Target, the alkylhydroperoxidase AhpD family core domain protein from Corynebacterium: MTEPSETPRKQLRGDAMRSLLPMVKYTSQNVPEDYRHLVSLRASVLNDCRACIATHRRDARKDGWSEEGILKAERWTNNSDAFSEDEQLVLSLTDAITHIDGDESVPDDLWDAAVEKLGEEETLNLLVSIVAINSFNRVSIATRTDPKRIEGTTEFDLSRD

Starting minibinder: GPAERARLRLKREIRDFVRRARAGEASDEELEEMLDAIERYGEEQGADQDLVQALAIKAAKAM

In silico complex, binder last:
């Protein structure tokens, strides 16, 4: 058994990093804030992205979410009665789209219910939000982003918006 | 010193940009300028790449 590399992996930067930011801008303008928090918290727990979880919990707290609300969203299937029908659809889409494994991964009954209840454009906007979060989860995991290094952003007082 | 001044300057620029962006007062061009400033800071100061990424994401989220 060989020992793993001790050299930190290089992070995305420059044009490579910029290629991902349009999705963030689009969803910030087109997906309700509370739905974006549901998506971000849930997808990051499903992917076990520790750096992402820490970041999204912090963002949700700044937007007024309680610790209990955050934890319930992260494990929503154990707490489904805490969520409205609309929120359950957002979370169900997050689960299905995060766990793509073939053409049947997002069942017709789920997609059709989301379109009927939330709206067609709104469902497509949620799709973009879920894809965006999963993309950043993948980057963070693949490059082994260290949650402690991200906490250095306090030098810029970023926790205070 | 020069490094501290650079950090304080970027901190002020980001706070001002985020305030304006959240108020709906920042253009796409101003976002591009903010991202350029963040990248330039990272290059010139040898800043942690994780930090540069987090700042870029914060700027985009404010739009």
């Amino acid at each position: 058994m060989t020992e793993p590399s001790e050299t930190p992996r290089k992070q995305l930067r420059g044009d490579a990093m910029r290629s991902l930011l349009p999705m963030v801008k689009y969803t910030s303008q087109n997906v309700p804030e509370d739905y974006r928090h549901l998506v971000s918290l849930r997808a990051s727990v499903l992917n076990d992205c520790r750096a992402c979880i820490a970041t999204h919990r912090r963002d949700a707290r700044k937007d007024g979410w309680s610790e209990e609300g955050i934890l319930k969203a992260e494990r929503w299937t154990n707490n489904s009665d805490a969520f409205s029908e609309d929120e359950q659809l957002v979370l169900s889409l997050t689960d299905a789209i995060t766990h793509i494994d073939g053409d049947e991964s997002v069942p017709d009954d789920l997609w059709d219910a989301a379109v009927e209840k939330l709206g067609e454009e709104e469902t497509l906007n949620l799709l973009v939000s879920i894809v965006a979060i999963n993309s950043f989860n993948r980057v963070s995991i693949a490059t082994r982003t260290d949650p402690k290094r991200i906490e250095g952003t306090t030098e810029f007082d970023l926790s205070r918006d | 010193g020069p490094a501290e001044r650079a950090r304080l300057r970027l901190k002020r620029e980001i706070r001002d940009f985020v305030r304006r962006a959240r108020a709906g007062e920042a253009s796409d061009e101003e976002l591009e300028e903010m991202l350029d400033a963040i990248e330039r800071y990272g290059e010139e100061q040898g800043a942690d790449q994780d930090l540069v990424q987090a700042l870029a994401i914060k700027a985009a989220k404010a739009m």

All structures and outcomes here are computed predictions, and none has been tested experimentally.

## Step 1: Q53T/K61N

Problem: Is the Q53T/K61N variant predicted to bind worse than the baseline, initially the starting design?

Solution: No, they're comparable, so the baseline stays. In the binder's third helix, T53 still touches target M17 but loses the hydrogen bond to target L12's backbone. N61 trades bonds to target D59 and S28 for a hydrogen bond to target R36, which may partly compensate.

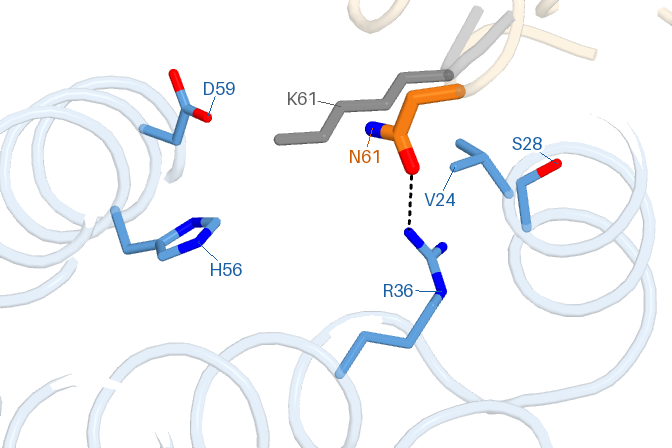
K61N (old side chain gray, new orange) with target V24, S28, R36 and D59 (blue). Here and below, any dashes link polar atoms that lie close in one sampled model; the text counts only contacts that most of the models share.

## Step 2: A56L

Problem: Would A56L be considered an affinity-maturing mutation?

Solution: Yes, predicted affinity rises. This third-helix alanine only grazes target L21, whereas leucine also brushes target M17, and binder A54 now meets target T153. The larger side chain probably fills the hydrophobic patch better. A56L joins the baseline.

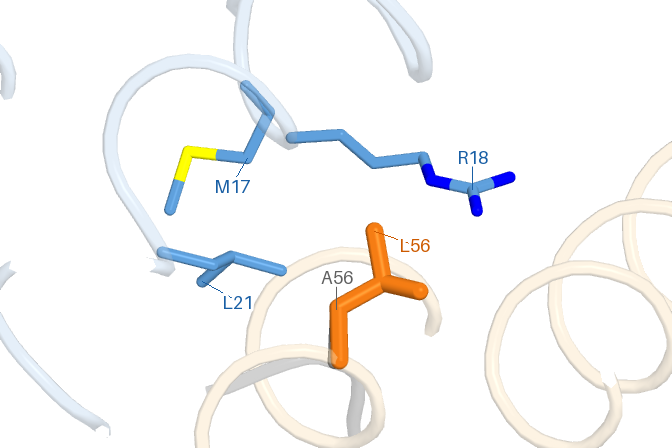
A56L with target M17, R18 and L21.

## Step 3: L8R/D48S

Problem: How does L8R/D48S affect binding?

Solution: Predicted binding is essentially unaltered, and neither mutation is kept. First-helix position 8 makes no lasting target contact either way. In a binder loop, S48 gives up a faint contact with target R149, apparently at little cost.

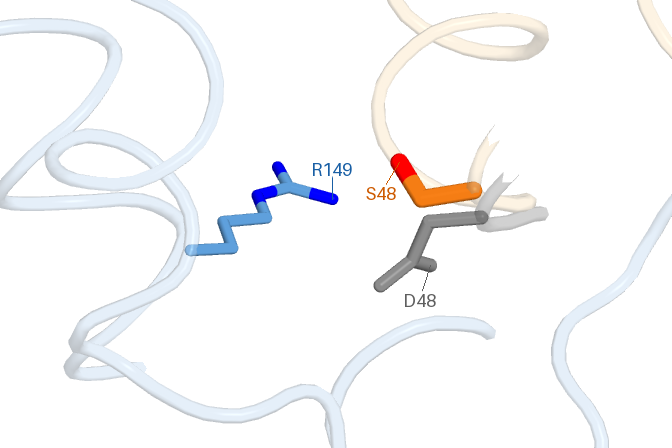
D48S with target R149.

## Step 4: E39K

Problem: Suppose someone swaps in E39K. Is that an upgrade?

Solution: No, it is a predicted downgrade and is dropped. In the binder's second helix, E39 forms a salt bridge with target R18, while lysine finds no stable partner. Replacing an acid with a positive charge near that arginine likely explains the loss.

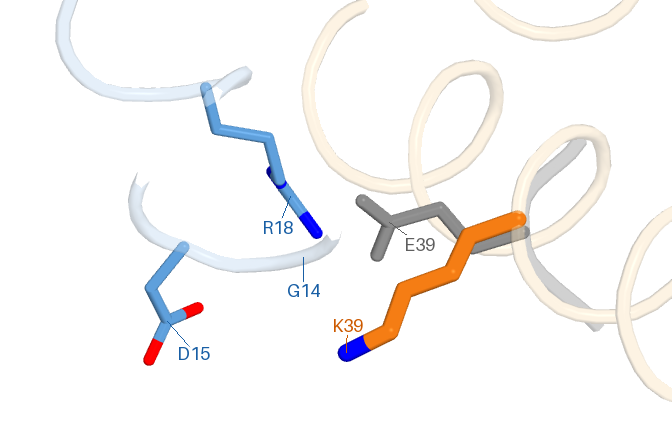
E39K with target G14, D15 and R18.

## Step 5: R15H

Problem: Is R15H beneficial, detrimental or neutral?

Solution: Neutral in the model. The first-helix arginine skims target D161, while histidine rests against target L158 and D161. The added contact brings no clear gain, and the baseline keeps R15.

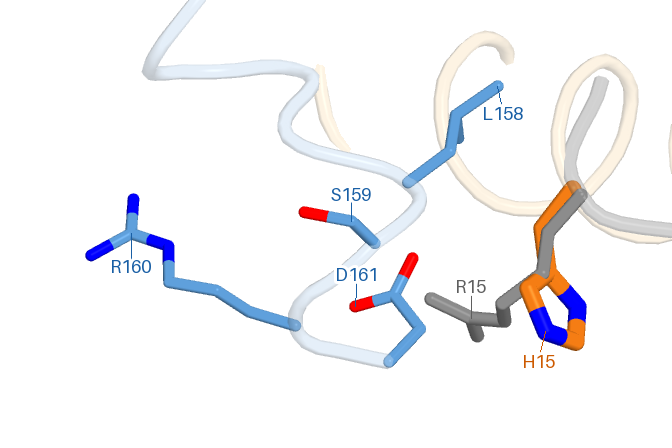
R15H with target L158, S159, R160 and D161.

## Step 6: L10I/E39L

Problem: Is the L10I/E39L variant worse at binding than the baseline?

Solution: Yes, it is predicted to be far worse and is discarded. In the baseline, first-helix L10 lies against target F156 and binder E39 pairs with target R18. The variant cannot be placed reliably, so its contacts are unknown. Losing the charge plausibly hurts, and isoleucine's different branching may too.

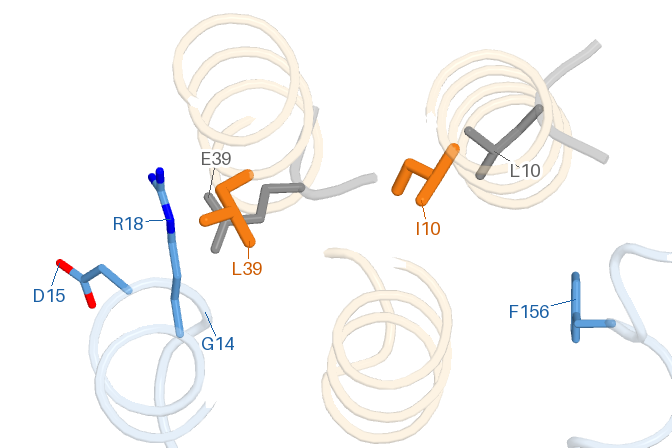
L10I/E39L with target G14, D15, R18 and F156.

## Step 7: L8F/L56V

Problem: Would L8F/L56V count as affinity-maturing?

Solution: No, it erodes predicted affinity, so the baseline stands. Binder position 8 still has no regular target partner. Binder V56 contacts target L21 but no longer reaches M17. Valine may be too short, though its effect is not isolated here.

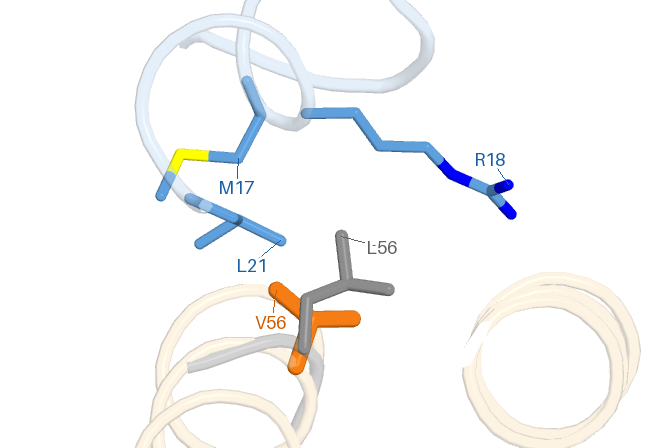
L56V with target M17, R18 and L21.

## Step 8: M63Y

Problem: What is the effect of M63Y on binding?

Solution: Unfavourable: modelled binding suffers. At the binder's C-terminus, tyrosine keeps the contact with target K25, but the backbone hydrogen bond to target Q29 disappears. Contacts also shift elsewhere, with binder L51 leaving target F156, so the ring may disturb how the binder sits. M63 stays.

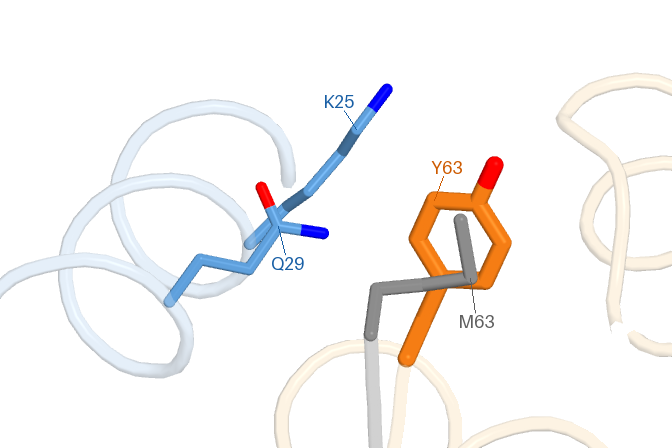
M63Y with target K25 and Q29.

## Step 9: D50F/L56M

Problem: Suppose D50F/L56M goes in. Is that an upgrade?

Solution: Yes, a predicted upgrade. Third-helix position 50 exchanges a salt bridge with target R149 for aromatic packing against target T145, R149, I150 and T153. Binder M56 adds a light touch on target R18 to those on M17 and L21. The broader packing may outweigh the lost charge pair, but either mutation could be responsible. Both enter the baseline.

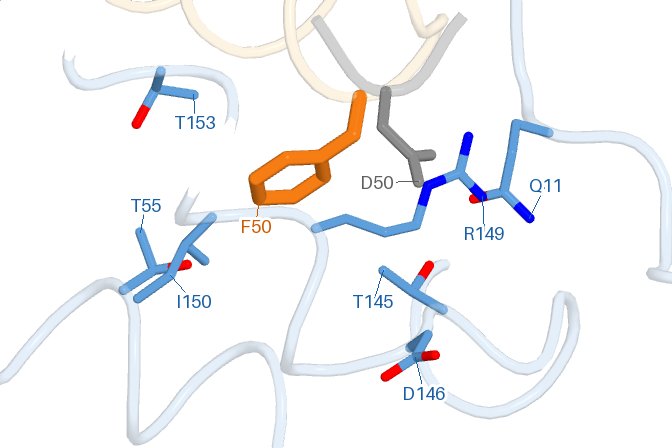
D50F with target T145, R149, I150 and T153.

## Step 10: I57M

Problem: Which label fits I57M: beneficial, detrimental or neutral?

Solution: Neutral, by prediction. This third-helix side chain stays on target F136 and switches from target M17 to V24, while binder M56 settles against M17. One hydrophobic arrangement seems as good as the other, and I57 remains.

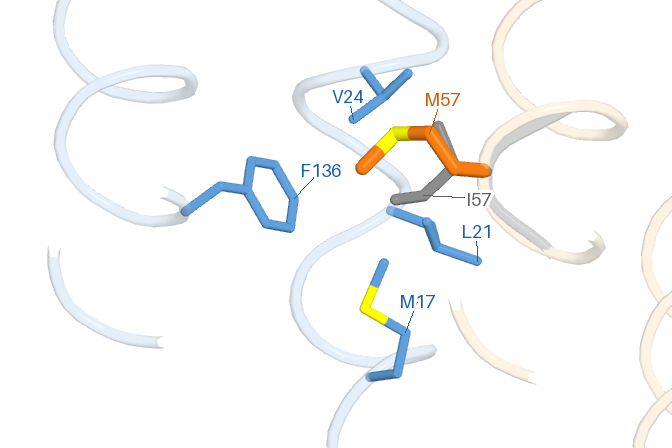
I57M with target M17, L21, V24 and F136.

## Step 11: I14Y/F50W

Problem: Does I14Y/F50W bind worse than the baseline?

Solution: No, their predicted binding is comparable. First-helix position 14 moves from target L158 to F156. Binder W50 keeps target R149 and I150 and gains Q11, but loses T145 and T153. The larger rings appear merely to redistribute contacts, and neither is retained.

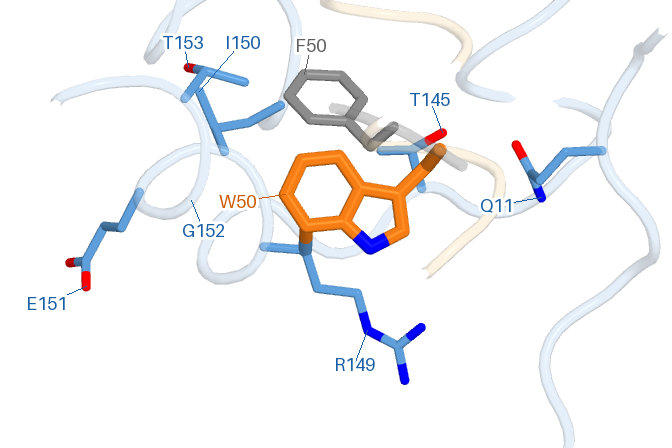
F50W with target Q11, T145, R149, I150 and T153.

## Step 12: L35K/Q53M

Problem: Would L35K/Q53M mature affinity?

Solution: No, computed affinity falls sharply, and the pair is dropped. Second-helix K35 loses leucine's contact with target L21 and puts a positive charge beside target R18. Binder M53 gains target F136 but cannot hydrogen-bond to target L12's backbone, which binder Q49 engages instead. Either mutation could account for the fall.

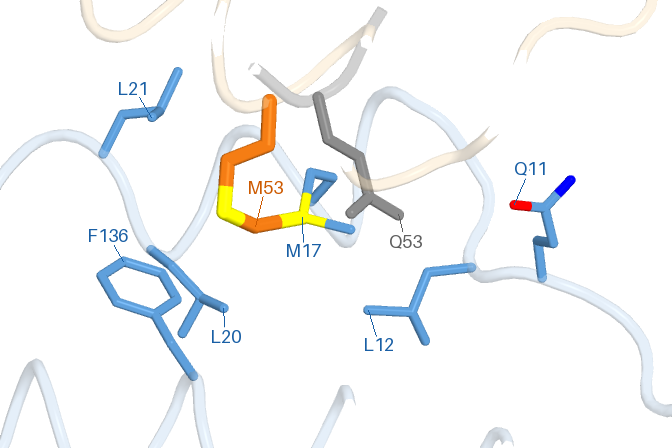
Q53M with target L12, M17 and F136.

## Step 13: D28W/Q49E

Problem: How is the effect of D28W/Q49E best characterised?

Solution: Strongly unfavourable for predicted binding, so the baseline holds. Second-helix W28 lies against target P22 and K25 but forfeits aspartate's salt bridge to K25. Third-helix E49 leaves target R13, gaining a salt bridge to target K10 and a hydrogen bond to Q11's backbone. The lost charge pair may matter most, but contacts alone do not explain so large a decline.

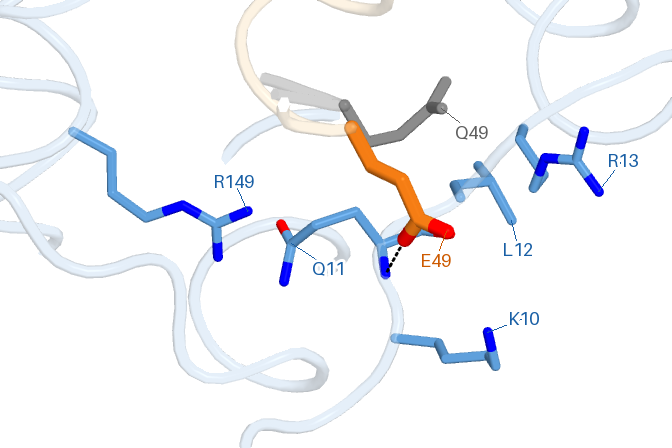
Q49E with target K10, Q11 and R13.

## Step 14: L31W/D48W

Problem: Would swapping in L31W/D48W be an upgrade?

Solution: No, it is a large predicted downgrade and is set aside. In the baseline, second-helix L31 grazes target K25 and loop residue D48 forms a salt bridge with target R149. The variant has no dependable bound structure, so crowding by the tryptophans and loss of that bridge are only possible causes.

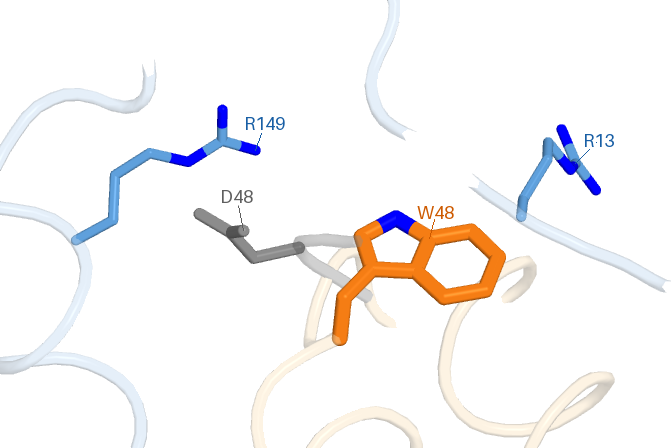
D48W, with the variant overlaid on the baseline's pose, beside target R13 and R149.

## Step 15: K58E

Problem: Is K58E best labelled beneficial, detrimental or neutral?

Solution: Neutral for predicted binding, and K58 stays. Both side chains at this third-helix position touch target L158. Glutamate also sits near the like-charged target D59, with no evident penalty, suggesting that charge matters little here.

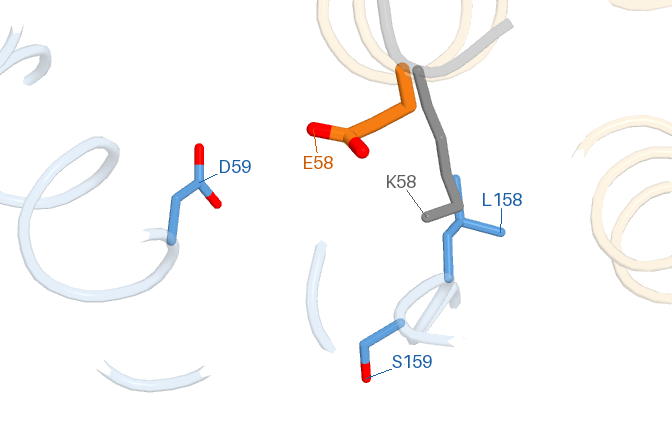
K58E with target D59, L158 and S159.

## Step 16: I14L/Q53N

Problem: Is the I14L/Q53N variant worse at binding than the baseline?

Solution: No, it is predicted to be better, and both mutations are kept. Binder L14 still touches target L158, and the shorter N53 preserves both the hydrogen bond to target L12 and the contact with M17. Binder K11 and R15 gain hydrogen bonds to the backbone of target D157 and L158 respectively, and binder V18 meets L158. The first helix may sit more snugly, though neither mutation can be credited alone.

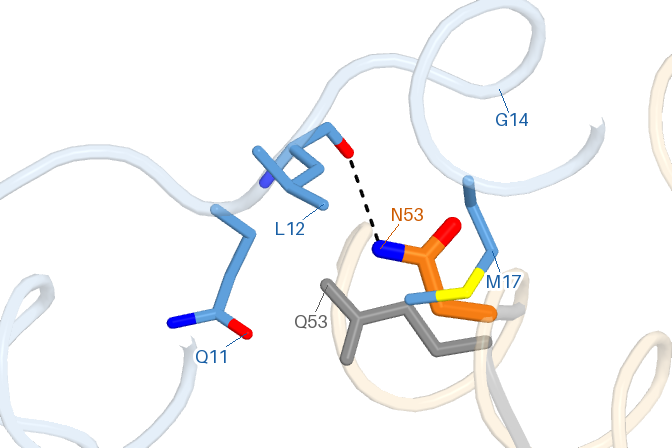
Q53N with target Q11, L12, G14 and M17.

## The resulting design

The best design overall carries I14L/D50F/Q53N/A56M and is predicted to bind far better than the start: GPAERARLRLKRELRDFVRRARAGEASDEELEEMLDAIERYGEEQGADQFLVNALMIKAAKAM

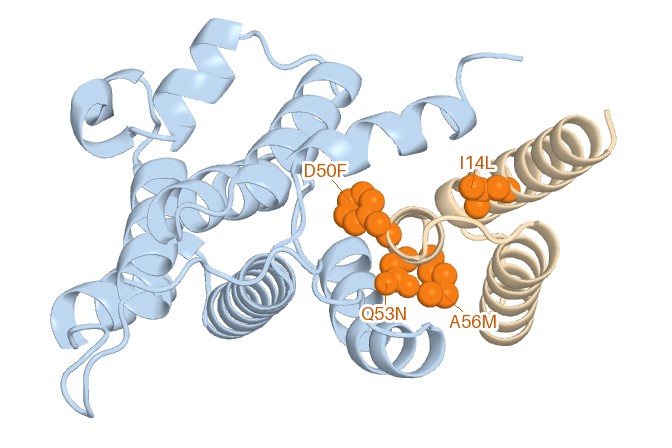
The whole final complex, with the target pale blue, the binder pale orange and side chains that differ from the start as orange spheres.

## What this target wants

The predictions favour acids on the binder's second helix: E32, D36 and E39 around target R18, and D28 opposite target K25. The evidence is clearest for E39, where charge reversal alone hurts.

They also favour hydrophobic side chains at binder positions 35, 56 and 57, covering the target's M17, L21 and F136 region, with leucine or methionine at 56. Binder L10, L14, Y41, L51 and L55 cover target F156 and L158. Phenylalanine at 50, against target R149 and I150, and a short amide at 53, bonded to target L12's backbone, each appear in an improving pair.

Conversely, the predictions argue against removing the acids at 28 and 39 and against tyrosine at 63. On evidence from paired mutations only, they also discourage lysine at 35, methionine at 53, valine at 56 and tryptophans at 31 and 48.